Editing an antibody Fv against a DUF1508 domain-containing protein

The target was a DUF1508 domain-containing protein from Rhodobacterales, with residues written here without a prefix: MTKTPIYKFRLGLITATIWENDNFYSVDMTRSYKNSEGQWQNTTSYSHADLLNLAKCAERAENWIARKSNVS

The starting Fv, with its heavy (H:) and light (L:) chains each numbered sequentially: VH: EVQLVESGGGLVQPGGSLRLSCAASGFTISNDYIHWVRQAPGKGLEWVASIDTLTGSTYYADSVKGRFTISADTSKNTAYLQMNSLRAEDTAVYYCARDRMDGEPTGFAYWGQGTLVTVSS VL: DIQMTQSPSSLSASVGDRVTITCRASQSIGFNLAWYQQKPGKAPKLLIYSADDLQSGVPSRFSGSRSGTDFTLTISSLQPEDFATYYCQQYNPDGPYTFGQGTKVEIK

Modelled complex:
């Protein structure tokens, strides 16, 4: 069974993906870049220029998880 | 503010080709998903194709794979659906829709007015 | 492919009634579920995204909920302008995307 992310968003080149696990949520954050052959790739190495977007992604992911965990 | 306008629909014979356009305004399509959704007369909604305008990645429904090609020209802020080998069952109103990647709402929040494609002898 | 089973296919209700429409996904889709309203001759309008988030400008009488793979759209007090066809849609990242068959709501 292929695991499906429950929320995915992208700020600049940073993509955040939220996964639902049995008892918790987990978050992946990747940076997209073009390699020397013009192909899009992902990495978990972040440049200085990406750090503010990475922080915003983390903050948004946390807010989303909190909202979905507290839904009545 | 955000608008999508479809054009290029019309009457075409089976086996023919047609290119639809989705012109965007009020936003730049450089970091979005743009989708095509069709609705046959009196029927429900059917997703057709999508493009990630940042990476150029494309996705197609099985019913159109190999016959339709979605593309985007960010310099014209326009997405396209090239439809080849058209069949009677492709007759529908074709909508384009925007699914923003950079926030909420998610899902197909913005739709055009639709353009009618009729495939008939 | 993910099937979206929407029920009922149609219903009639009176102004002021509580109306519930359901969708079941054939496999897990997380919160990747949207609800749309479509009136004749018009494009669909997003009502609910992420299963239970209300789109801006949509009246608060509309709400959505998720229980596993079962999803519900509720209209707490049906109004005359709510007669329309309603669709659920799964929109897992990177497709494919699947719509339910639709529910026509008629006002008596």
């Amino acid at each position: 069974m292929t695991k499906t992310p429950i929320y995915k968003f992208r700020l600049g080149l940073i993509t955040a993906t939220i996964w639902e696990n049995d008892n918790f949520y987990s978050v992946d954050m990747t940076r997209s870049y073009k390699n020397s052959e013009g192909q899009w790739q992902n990495t978990t190495s972040y440049s200085h220029a990406d750090l503010l977007n990475l922080a915003k992604c983390a903050e948004r992911a946390e807010n989303w998880i909190a909202r979905k965990s507290n839904v009545s | 503010e955000v608008q999508l306008v479809e054009s290029g629909g019309g009457l075409v014979q089976p086996g023919g080709s047609l290119r639809l356009s989705c012109a965007a305004s009020g936003f730049t399509i450089s970091n979005d998903y743009i989708h095509w959704v069709r609705q046959a007369p009196g029927k429900g909604l059917e997703w057709v194709a999508s493009i990630d305008t940042l990476t150029g990645s494309t996705y197609y429904a099985d019913s159109v794979k190999g016959r339709f090609t979605i593309s985007a020209d960010t310099s014209k802020n326009t997405a396209y659906l090239q439809m080849n080998s058209l069949r009677a069952e492709d007759t529908a109103v074709y909508y384009c829709a925007r699914d923003r990647m950079d926030g909420e709402p998610t899902g197909f929040a913005y739709w055009g007015q639709g353009t009618l494609v009729t495939v008939s002898s | 492919d993910i099937q979206m089973t929407q029920s009922p296919s149609s219903l009639s209700a009176s102004v002021g009634d509580r109306v519930t429409i359901t969708c079941r996904a054939s496999q897990s889709i997380g919160f990747n579920l949207a609800w749309y309203q479509q009136k004749p001759g018009k494009a669909p309008k997003l009502l609910i995204y992420s299963a239970d988030d209300l789109q801006s400008g949509v009246p608060s009488r509309f709400s959505g909920s998720r229980s596993g793979t079962d999803f519900t759209l509720t209209i707490s007090s049906l109004q005359p302008e709510d007669f329309a066809t309603y669709y659920c849609q799964q929109y897992n990242p990177d497709g494919p995307y699947t719509f339910g068959q639709g529910t026509k709501v008629e006002i008596k």

All structures and changes in binding described here were predicted by computation, and none was measured.

The first candidate carried L:Phe31→Asp/L:Asn92→Ser/L:Asp94→Asn. L:Phe31 had packed against Ile6, Trp64 and Lys68, L:Asn92 against Thr4, and L:Asp94 had formed a salt bridge with Lys8. The modelled interface deteriorated. L:Asp31 paired with Lys68 but left Ile6 and Trp64, L:Ser92 made no lasting contact, and L:Asn94 only grazed Lys8. The new ion pair apparently could not repay the lost packing and the bridge to Lys8.

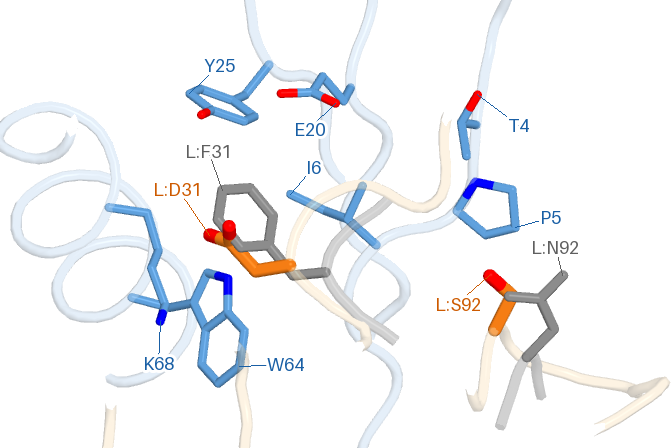
L:Phe31→Asp/L:Asn92→Ser near target Thr4, Ile6, Trp64 and Lys68, with old side chains gray, new ones orange and target residues blue. Here and below, any dashes link polar atoms that lie close in one sampled model; the text follows the consensus of the predictions, so the two can differ.

H:Asp102→Tyr/H:Glu104→Tyr/L:Phe31→Asp came next. The backbone of H:Asp102 had hydrogen-bonded to Arg60, H:Glu104 had paired with Arg67, and L:Phe31 again supplied the ring beside Trp64. Predicted affinity fell sharply. The Fv could not be placed reliably, so new contacts were unknown, although removing acids from beside helical arginines may have contributed.

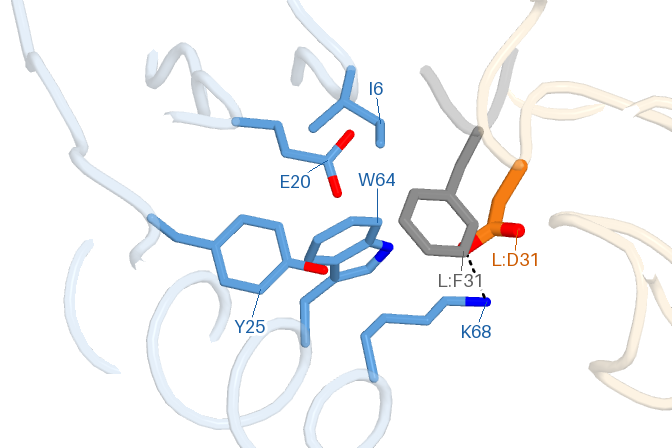
L:Phe31→Asp among target Ile6, Tyr25, Trp64 and Lys68.

In H:Leu54→Arg/H:Asp102→Gly/L:Phe31→Trp, the edits replaced a leucine lying on Arg10 and Trp40, the partner of Arg60, and the same light-chain ring. This was a much poorer predicted binder. H:Arg54 retained its packing and bonded to the Gly12 backbone, but brought positive charge close to Arg10. H:Gly102 lost Arg60, and L:Trp31 exchanged Ile6 for Val71. H:Met101 also let go of Arg10, and H:Glu104 lost its salt bridge, so repulsion and a displaced CDR-H3 were both plausible causes.

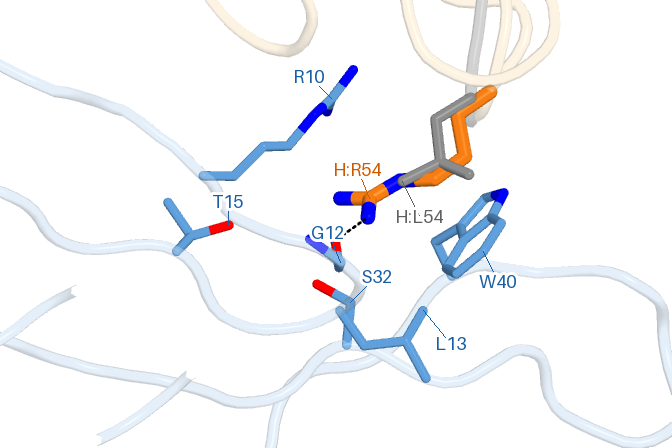
H:Leu54→Arg beside target Arg10, Gly12 and Trp40.

L:Gly30→Leu/L:Pro93→Val altered a glycine that skimmed Ile6 and Glu20 and a proline packed on Pro5 and Lys8. The modelled interface deteriorated severely, and no dependable binding mode emerged. Glycine permits unusual backbone angles and proline restricts them, so either edit could have reshaped its loop.

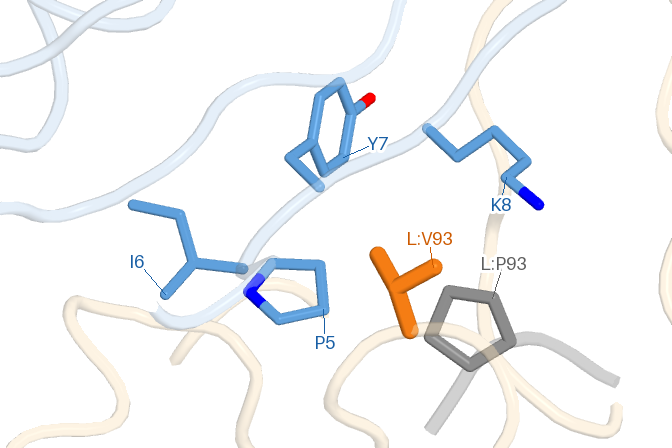
L:Pro93→Val beside target Pro5, Ile6, Tyr7 and Lys8.

The following candidate was H:Gly103→Met/L:Asp53→Ser. The glycine had lain loosely near Tyr7 and Arg60, whereas the aspartate bridged Arg67 and Lys68. These edits were expected to reduce affinity. H:Met103 merely brushed Arg60, and L:Ser53 made only slight contact with the basic pair, suggesting that lost charge pairing was the main cost.

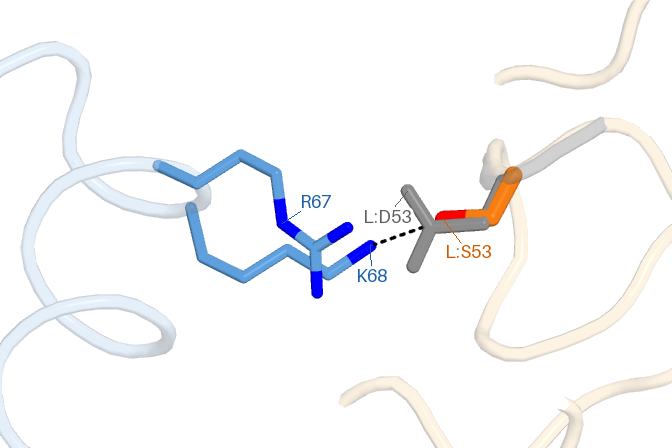
L:Asp53→Ser facing target Arg67 and Lys68.

H:Asn31→Gln/H:Thr55→Val/H:Thr106→Tyr changed a hydrogen-bond partner of Arg10 and the threonines resting on Trp40 and Tyr7, respectively. Predicted affinity fell. Each replacement kept its partner, H:Gln31 through its backbone, and H:Tyr106 added a hydrogen bond to Tyr7. However, the backbone pairing with Arg10 passed from H:Met101 to H:Gly103, and H:Glu104 gained a bridge to Arg60 as H:Asp102 released it. This shift of CDR-H3 may have outweighed the gains.

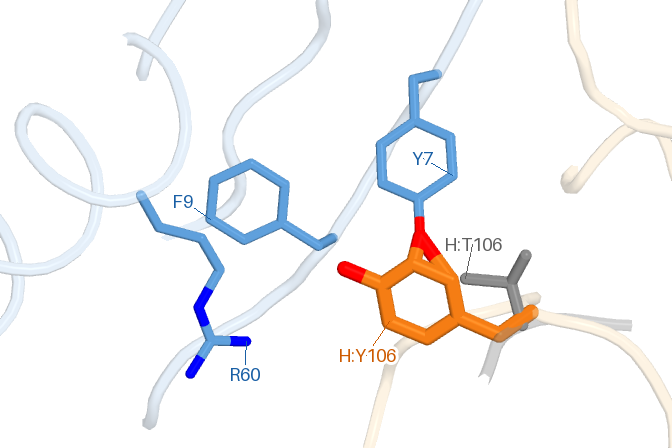
H:Thr106→Tyr near target Tyr7, Phe9 and Arg60.

Larger side chains entered with H:Leu54→Trp/H:Thr106→Met/L:Pro93→Trp, at sites touching Arg10 and Trp40, Tyr7, and Pro5 and Lys8, respectively. The result was a poorer predicted binder. H:Trp54 traded Arg10 for Leu13, H:Met106 stayed on Tyr7, and L:Trp93 extended to Tyr7. Meanwhile H:Met101 lost Arg10 and L:Asn32 lost its bond to the Pro5 backbone, as though the bulk had pushed the loops off that strand.

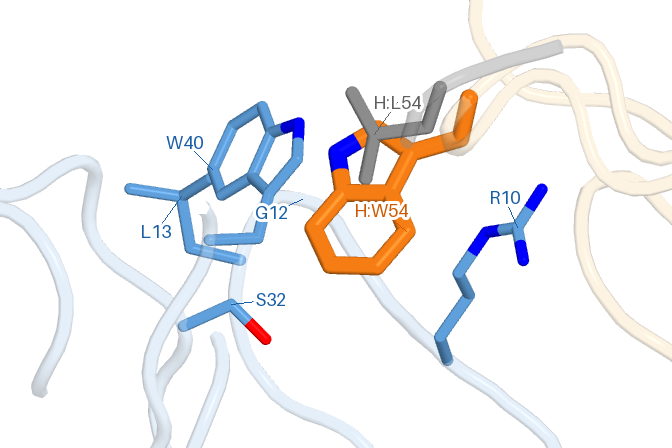
H:Leu54→Trp near target Arg10, Leu13 and Trp40.

H:Gly103→Arg/L:Asn32→Pro combined the glycine near Tyr7 and Arg60 with an asparagine that packed on Ile6 and bonded to the Pro5 backbone. The modelled interface improved, and this candidate became the current lead. H:Arg103 made only glancing contacts, while L:Pro32 kept Ile6 without the hydrogen bond. H:Thr106 left Tyr7, but H:Asn31 gained a bond to the Arg10 backbone, H:Met101 reached Lys8, and the H:Glu104 backbone bonded to Tyr7. The benefit thus seemed indirect, perhaps through better-seated loops, and could not be assigned to either edit alone.

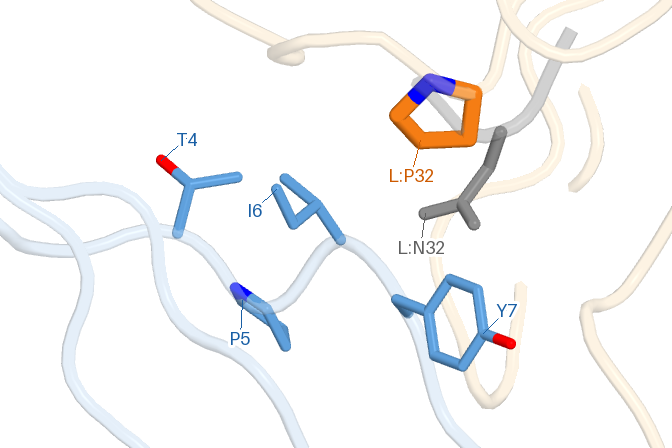
L:Asn32→Pro beside target Thr4, Pro5, Ile6 and Tyr7.

On this background, L:Pro32→Val/L:Asp53→Gly/L:Pro93→Leu replaced the proline on Ile6, the acid bridging Arg67 and Lys68, and the proline on Pro5, Ile6 and Lys8. A steep fall in predicted affinity followed. L:Val32 still met Ile6 and L:Leu93 kept Pro5 and Lys8, but L:Gly53 had no steady partner. Hydrogen bonds from H:Asn31 to the Arg10 backbone and from L:Ser50 to Lys68 also disappeared. Lost charge and looser loops probably acted together.

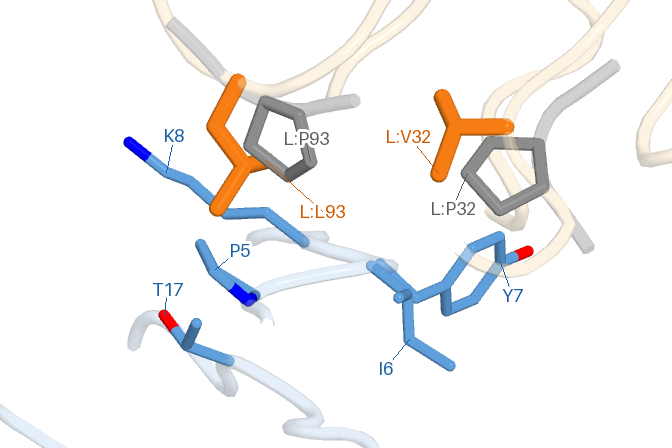
L:Pro93→Leu/L:Pro32→Val alongside target Pro5, Ile6, Tyr7 and Lys8.

Another light-chain candidate was L:Phe31→Met/L:Ser50→Glu/L:Asp94→Asn. In the current lead, the phenylalanine lay on Trp64 and Lys68, the serine hydrogen-bonded to Lys68, and the aspartate paired with Lys8. It was a far poorer predicted binder, with no trustworthy docked structure. The cause remained unresolved, although it shared the loss of the ring and the Lys8 partner with the first candidate.

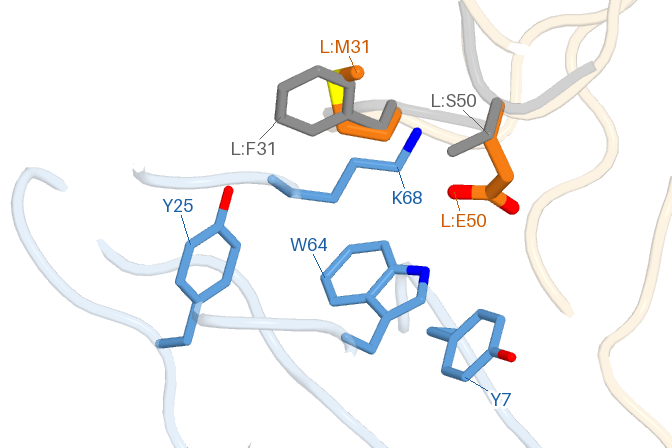
L:Phe31→Met/L:Ser50→Glu near target Tyr25, Trp64 and Lys68.

H:Asp102→Thr/L:Gly30→Ala/L:Pro32→Val acted on the backbone partner of Arg60, the glycine near Ile6 and Glu20, and the proline on Ile6. The edits were expected to reduce affinity greatly. L:Ala30 and L:Val32 both packed on Ile6, but H:Thr102 scarcely reached Arg60, and H:Glu104 lost its backbone bond to Tyr7. The same H:Asn31 and L:Ser50 bonds vanished as in the earlier L:Val32 candidate, hinting that the proline helped hold the wider arrangement.

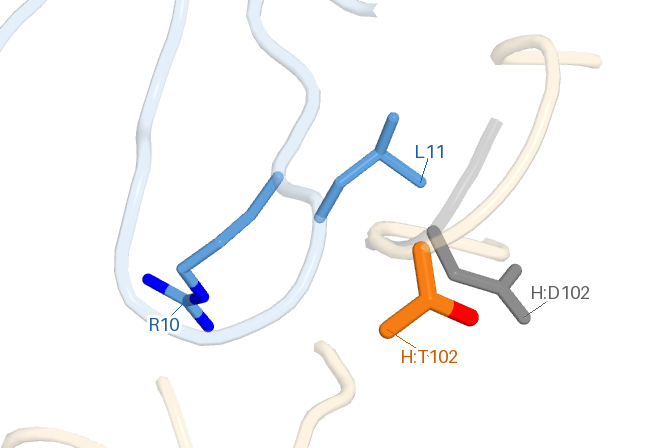
H:Asp102→Thr near target Arg10 and Leu11.

With H:Asn31→Trp/H:Met101→Gln/H:Arg103→Gly, the lightly engaged arginine reverted and both other edits fell on partners of Arg10. H:Asn31 had hydrogen-bonded to it, while H:Met101 had paired with its backbone and packed on it and Lys8. The modelled interface deteriorated markedly. H:Trp31 kept a backbone bond to Arg10 and reached Gly12 and Leu13, but H:Gln101 held nothing steadily and H:Gly103 made only faint contacts. H:Glu104 lost its bond to Tyr7 and its hold on Trp64. Peripheral packing seemed a poor substitute for a seated CDR-H3.

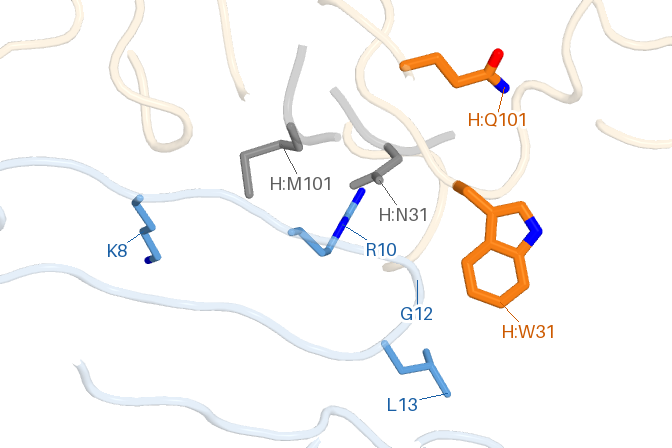
H:Asn31→Trp/H:Met101→Gln around target Lys8, Arg10, Gly12 and Leu13.

H:Leu54→Met/H:Thr55→Glu/L:Ile29→Arg changed the leucine on Arg10 and Trp40, its neighbour on Trp40, and an isoleucine only just touching Thr4 and Ile6. Predicted affinity rose, making this the current lead. H:Met54 preserved both contacts, H:Glu55 kept Trp40 and added a hydrogen bond to Ser32, and L:Arg29 packed on Thr4. The L:Phe31 backbone also bonded to Glu20. Flexible side chains appeared to extend the edges of the interface without disturbing its centre, though their separate contributions were unknown.

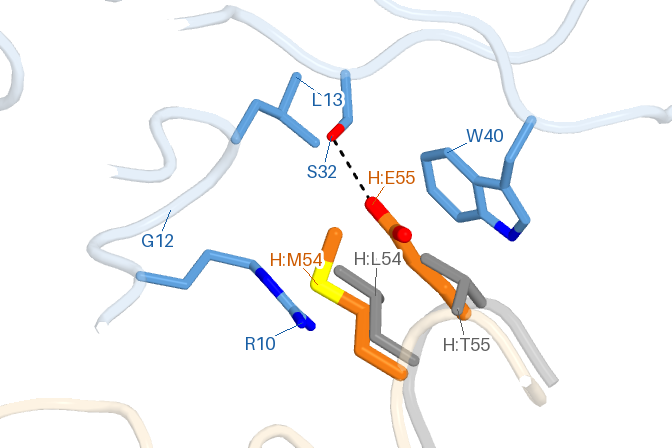
H:Leu54→Met/H:Thr55→Glu beside target Arg10, Ser32 and Trp40.

H:Glu55→Thr/H:Met101→Trp then reverted the residue touching Ser32 and Trp40 and enlarged the methionine on Lys8 and Arg10. This candidate was a much poorer predicted binder. H:Thr55 held Trp40 but not Ser32. H:Trp101 packed on Phe9 and Arg10 without the backbone pairing, and H:Glu104 left Trp64. Despite new bonds to Tyr7, the indole may have been too bulky for CDR-H3 to keep its alignment.

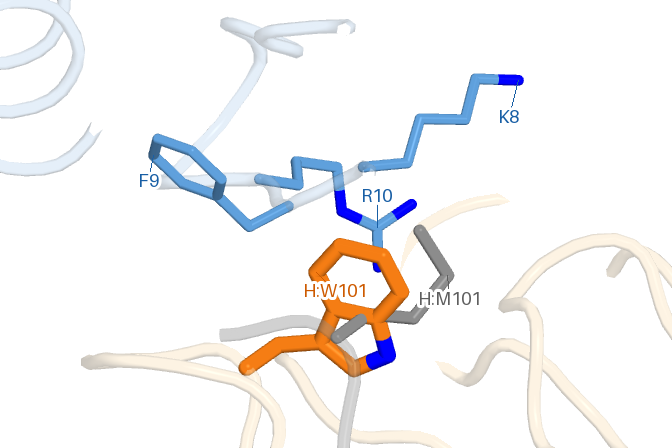
H:Met101→Trp beside target Lys8, Phe9 and Arg10.

The same methionine was edited in H:Met101→Trp/H:Asp102→Ile/L:Asp53→Lys, along with the partner of Arg60 and the acid between Arg67 and Lys68. Predicted affinity dropped steeply, and the complex could not be modelled with confidence. A lysine facing that basic pair would be expected to repel it, possibly compounding the disturbance of CDR-H3.

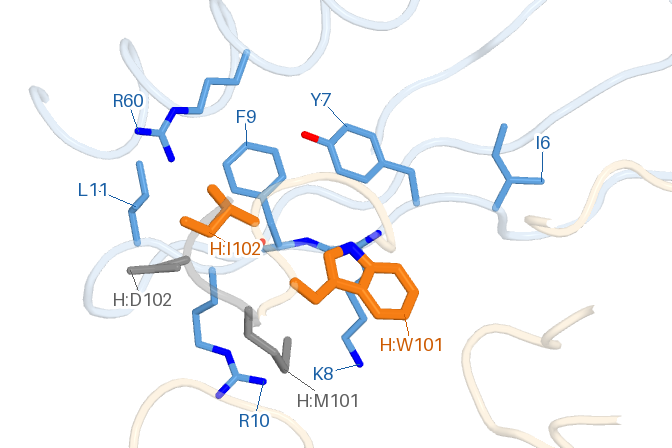
H:Met101→Trp/H:Asp102→Ile, overlaid on the earlier design's pose, near target Lys8, Phe9, Arg10 and Arg60.

L:Ser28→Leu/L:Gly30→Arg/L:Pro93→Asp replaced residues that brushed Thr4 and the Ile6–Glu20 area, plus a proline now packed along Pro5 to Lys8. The modelled interface deteriorated greatly, leaving its contacts uncertain. As when L:Gly30 and L:Pro93 were replaced together earlier, altered loop shape was a possible cause.

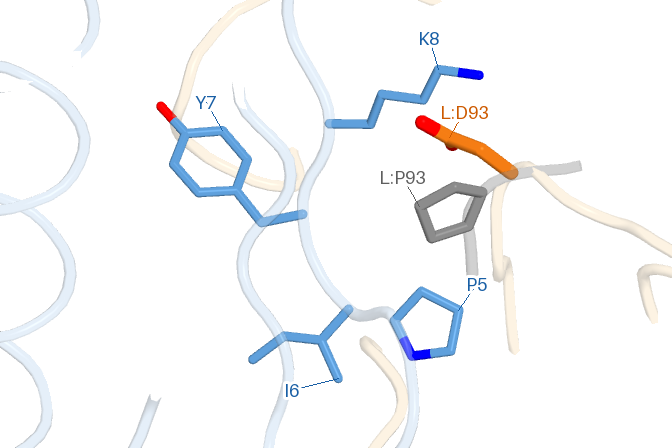
L:Pro93→Asp, overlaid on the earlier design's pose, beside target Pro5, Ile6, Tyr7 and Lys8.

The best design overall carried H:Leu54→Met/H:Thr55→Glu/H:Gly103→Arg/L:Ile29→Arg/L:Asn32→Pro. It was a far better predicted binder than the starting Fv, with a confidently modelled interface and this sequence: VH: EVQLVESGGGLVQPGGSLRLSCAASGFTISNDYIHWVRQAPGKGLEWVASIDTMEGSTYYADSVKGRFTISADTSKNTAYLQMNSLRAEDTAVYYCARDRMDREPTGFAYWGQGTLVTVSS VL: DIQMTQSPSSLSASVGDRVTITCRASQSRGFPLAWYQQKPGKAPKLLIYSADDLQSGVPSRFSGSRSGTDFTLTISSLQPEDFATYYCQQYNPDGPYTFGQGTKVEIK

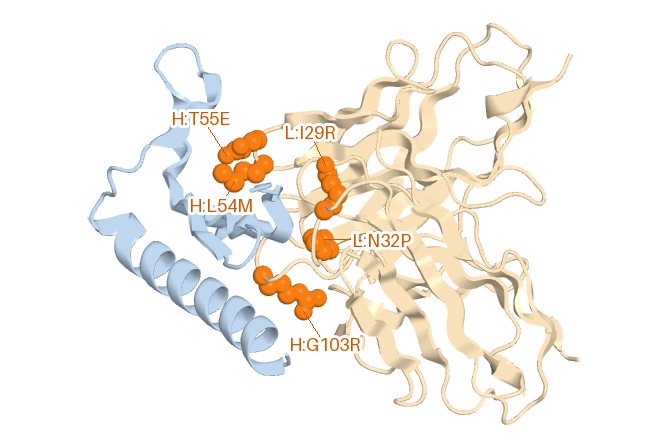
The whole final complex, with the target pale blue, the binder pale orange and side chains that differ from the start as orange spheres.

The predictions favored a binder that lay along the target's Thr4–Arg10 strand and met its basic residues with acids: H:Asp52 at Arg10, L:Asp94 at Lys8, and H:Glu104, L:Asp52 and L:Asp53 at Arg67 and Lys68. Framework L:Arg66 answered Glu20. Arg10 was further held by H:Asn31 and by H:Met101, whose backbone pairing with it persisted in every lead, while H:Asp102 bonded to Arg60. Packing was best supplied by L:Phe31 on Tyr25, Trp64 and Lys68, by prolines at L:32 and L:93 against the strand, and by flexible H:Met54 and H:Glu55 on Trp40, the latter also reaching Ser32.

Since edits always came in groups, the cautions apply to patterns rather than single residues. The predictions disfavored removing acids from the basic patches, placing positive charge at H:54 or L:53, introducing tryptophan around Arg10, and replacing L:Gly30 or either proline. Added contacts were favored only where the existing alignment of CDR-H3 on the strand survived.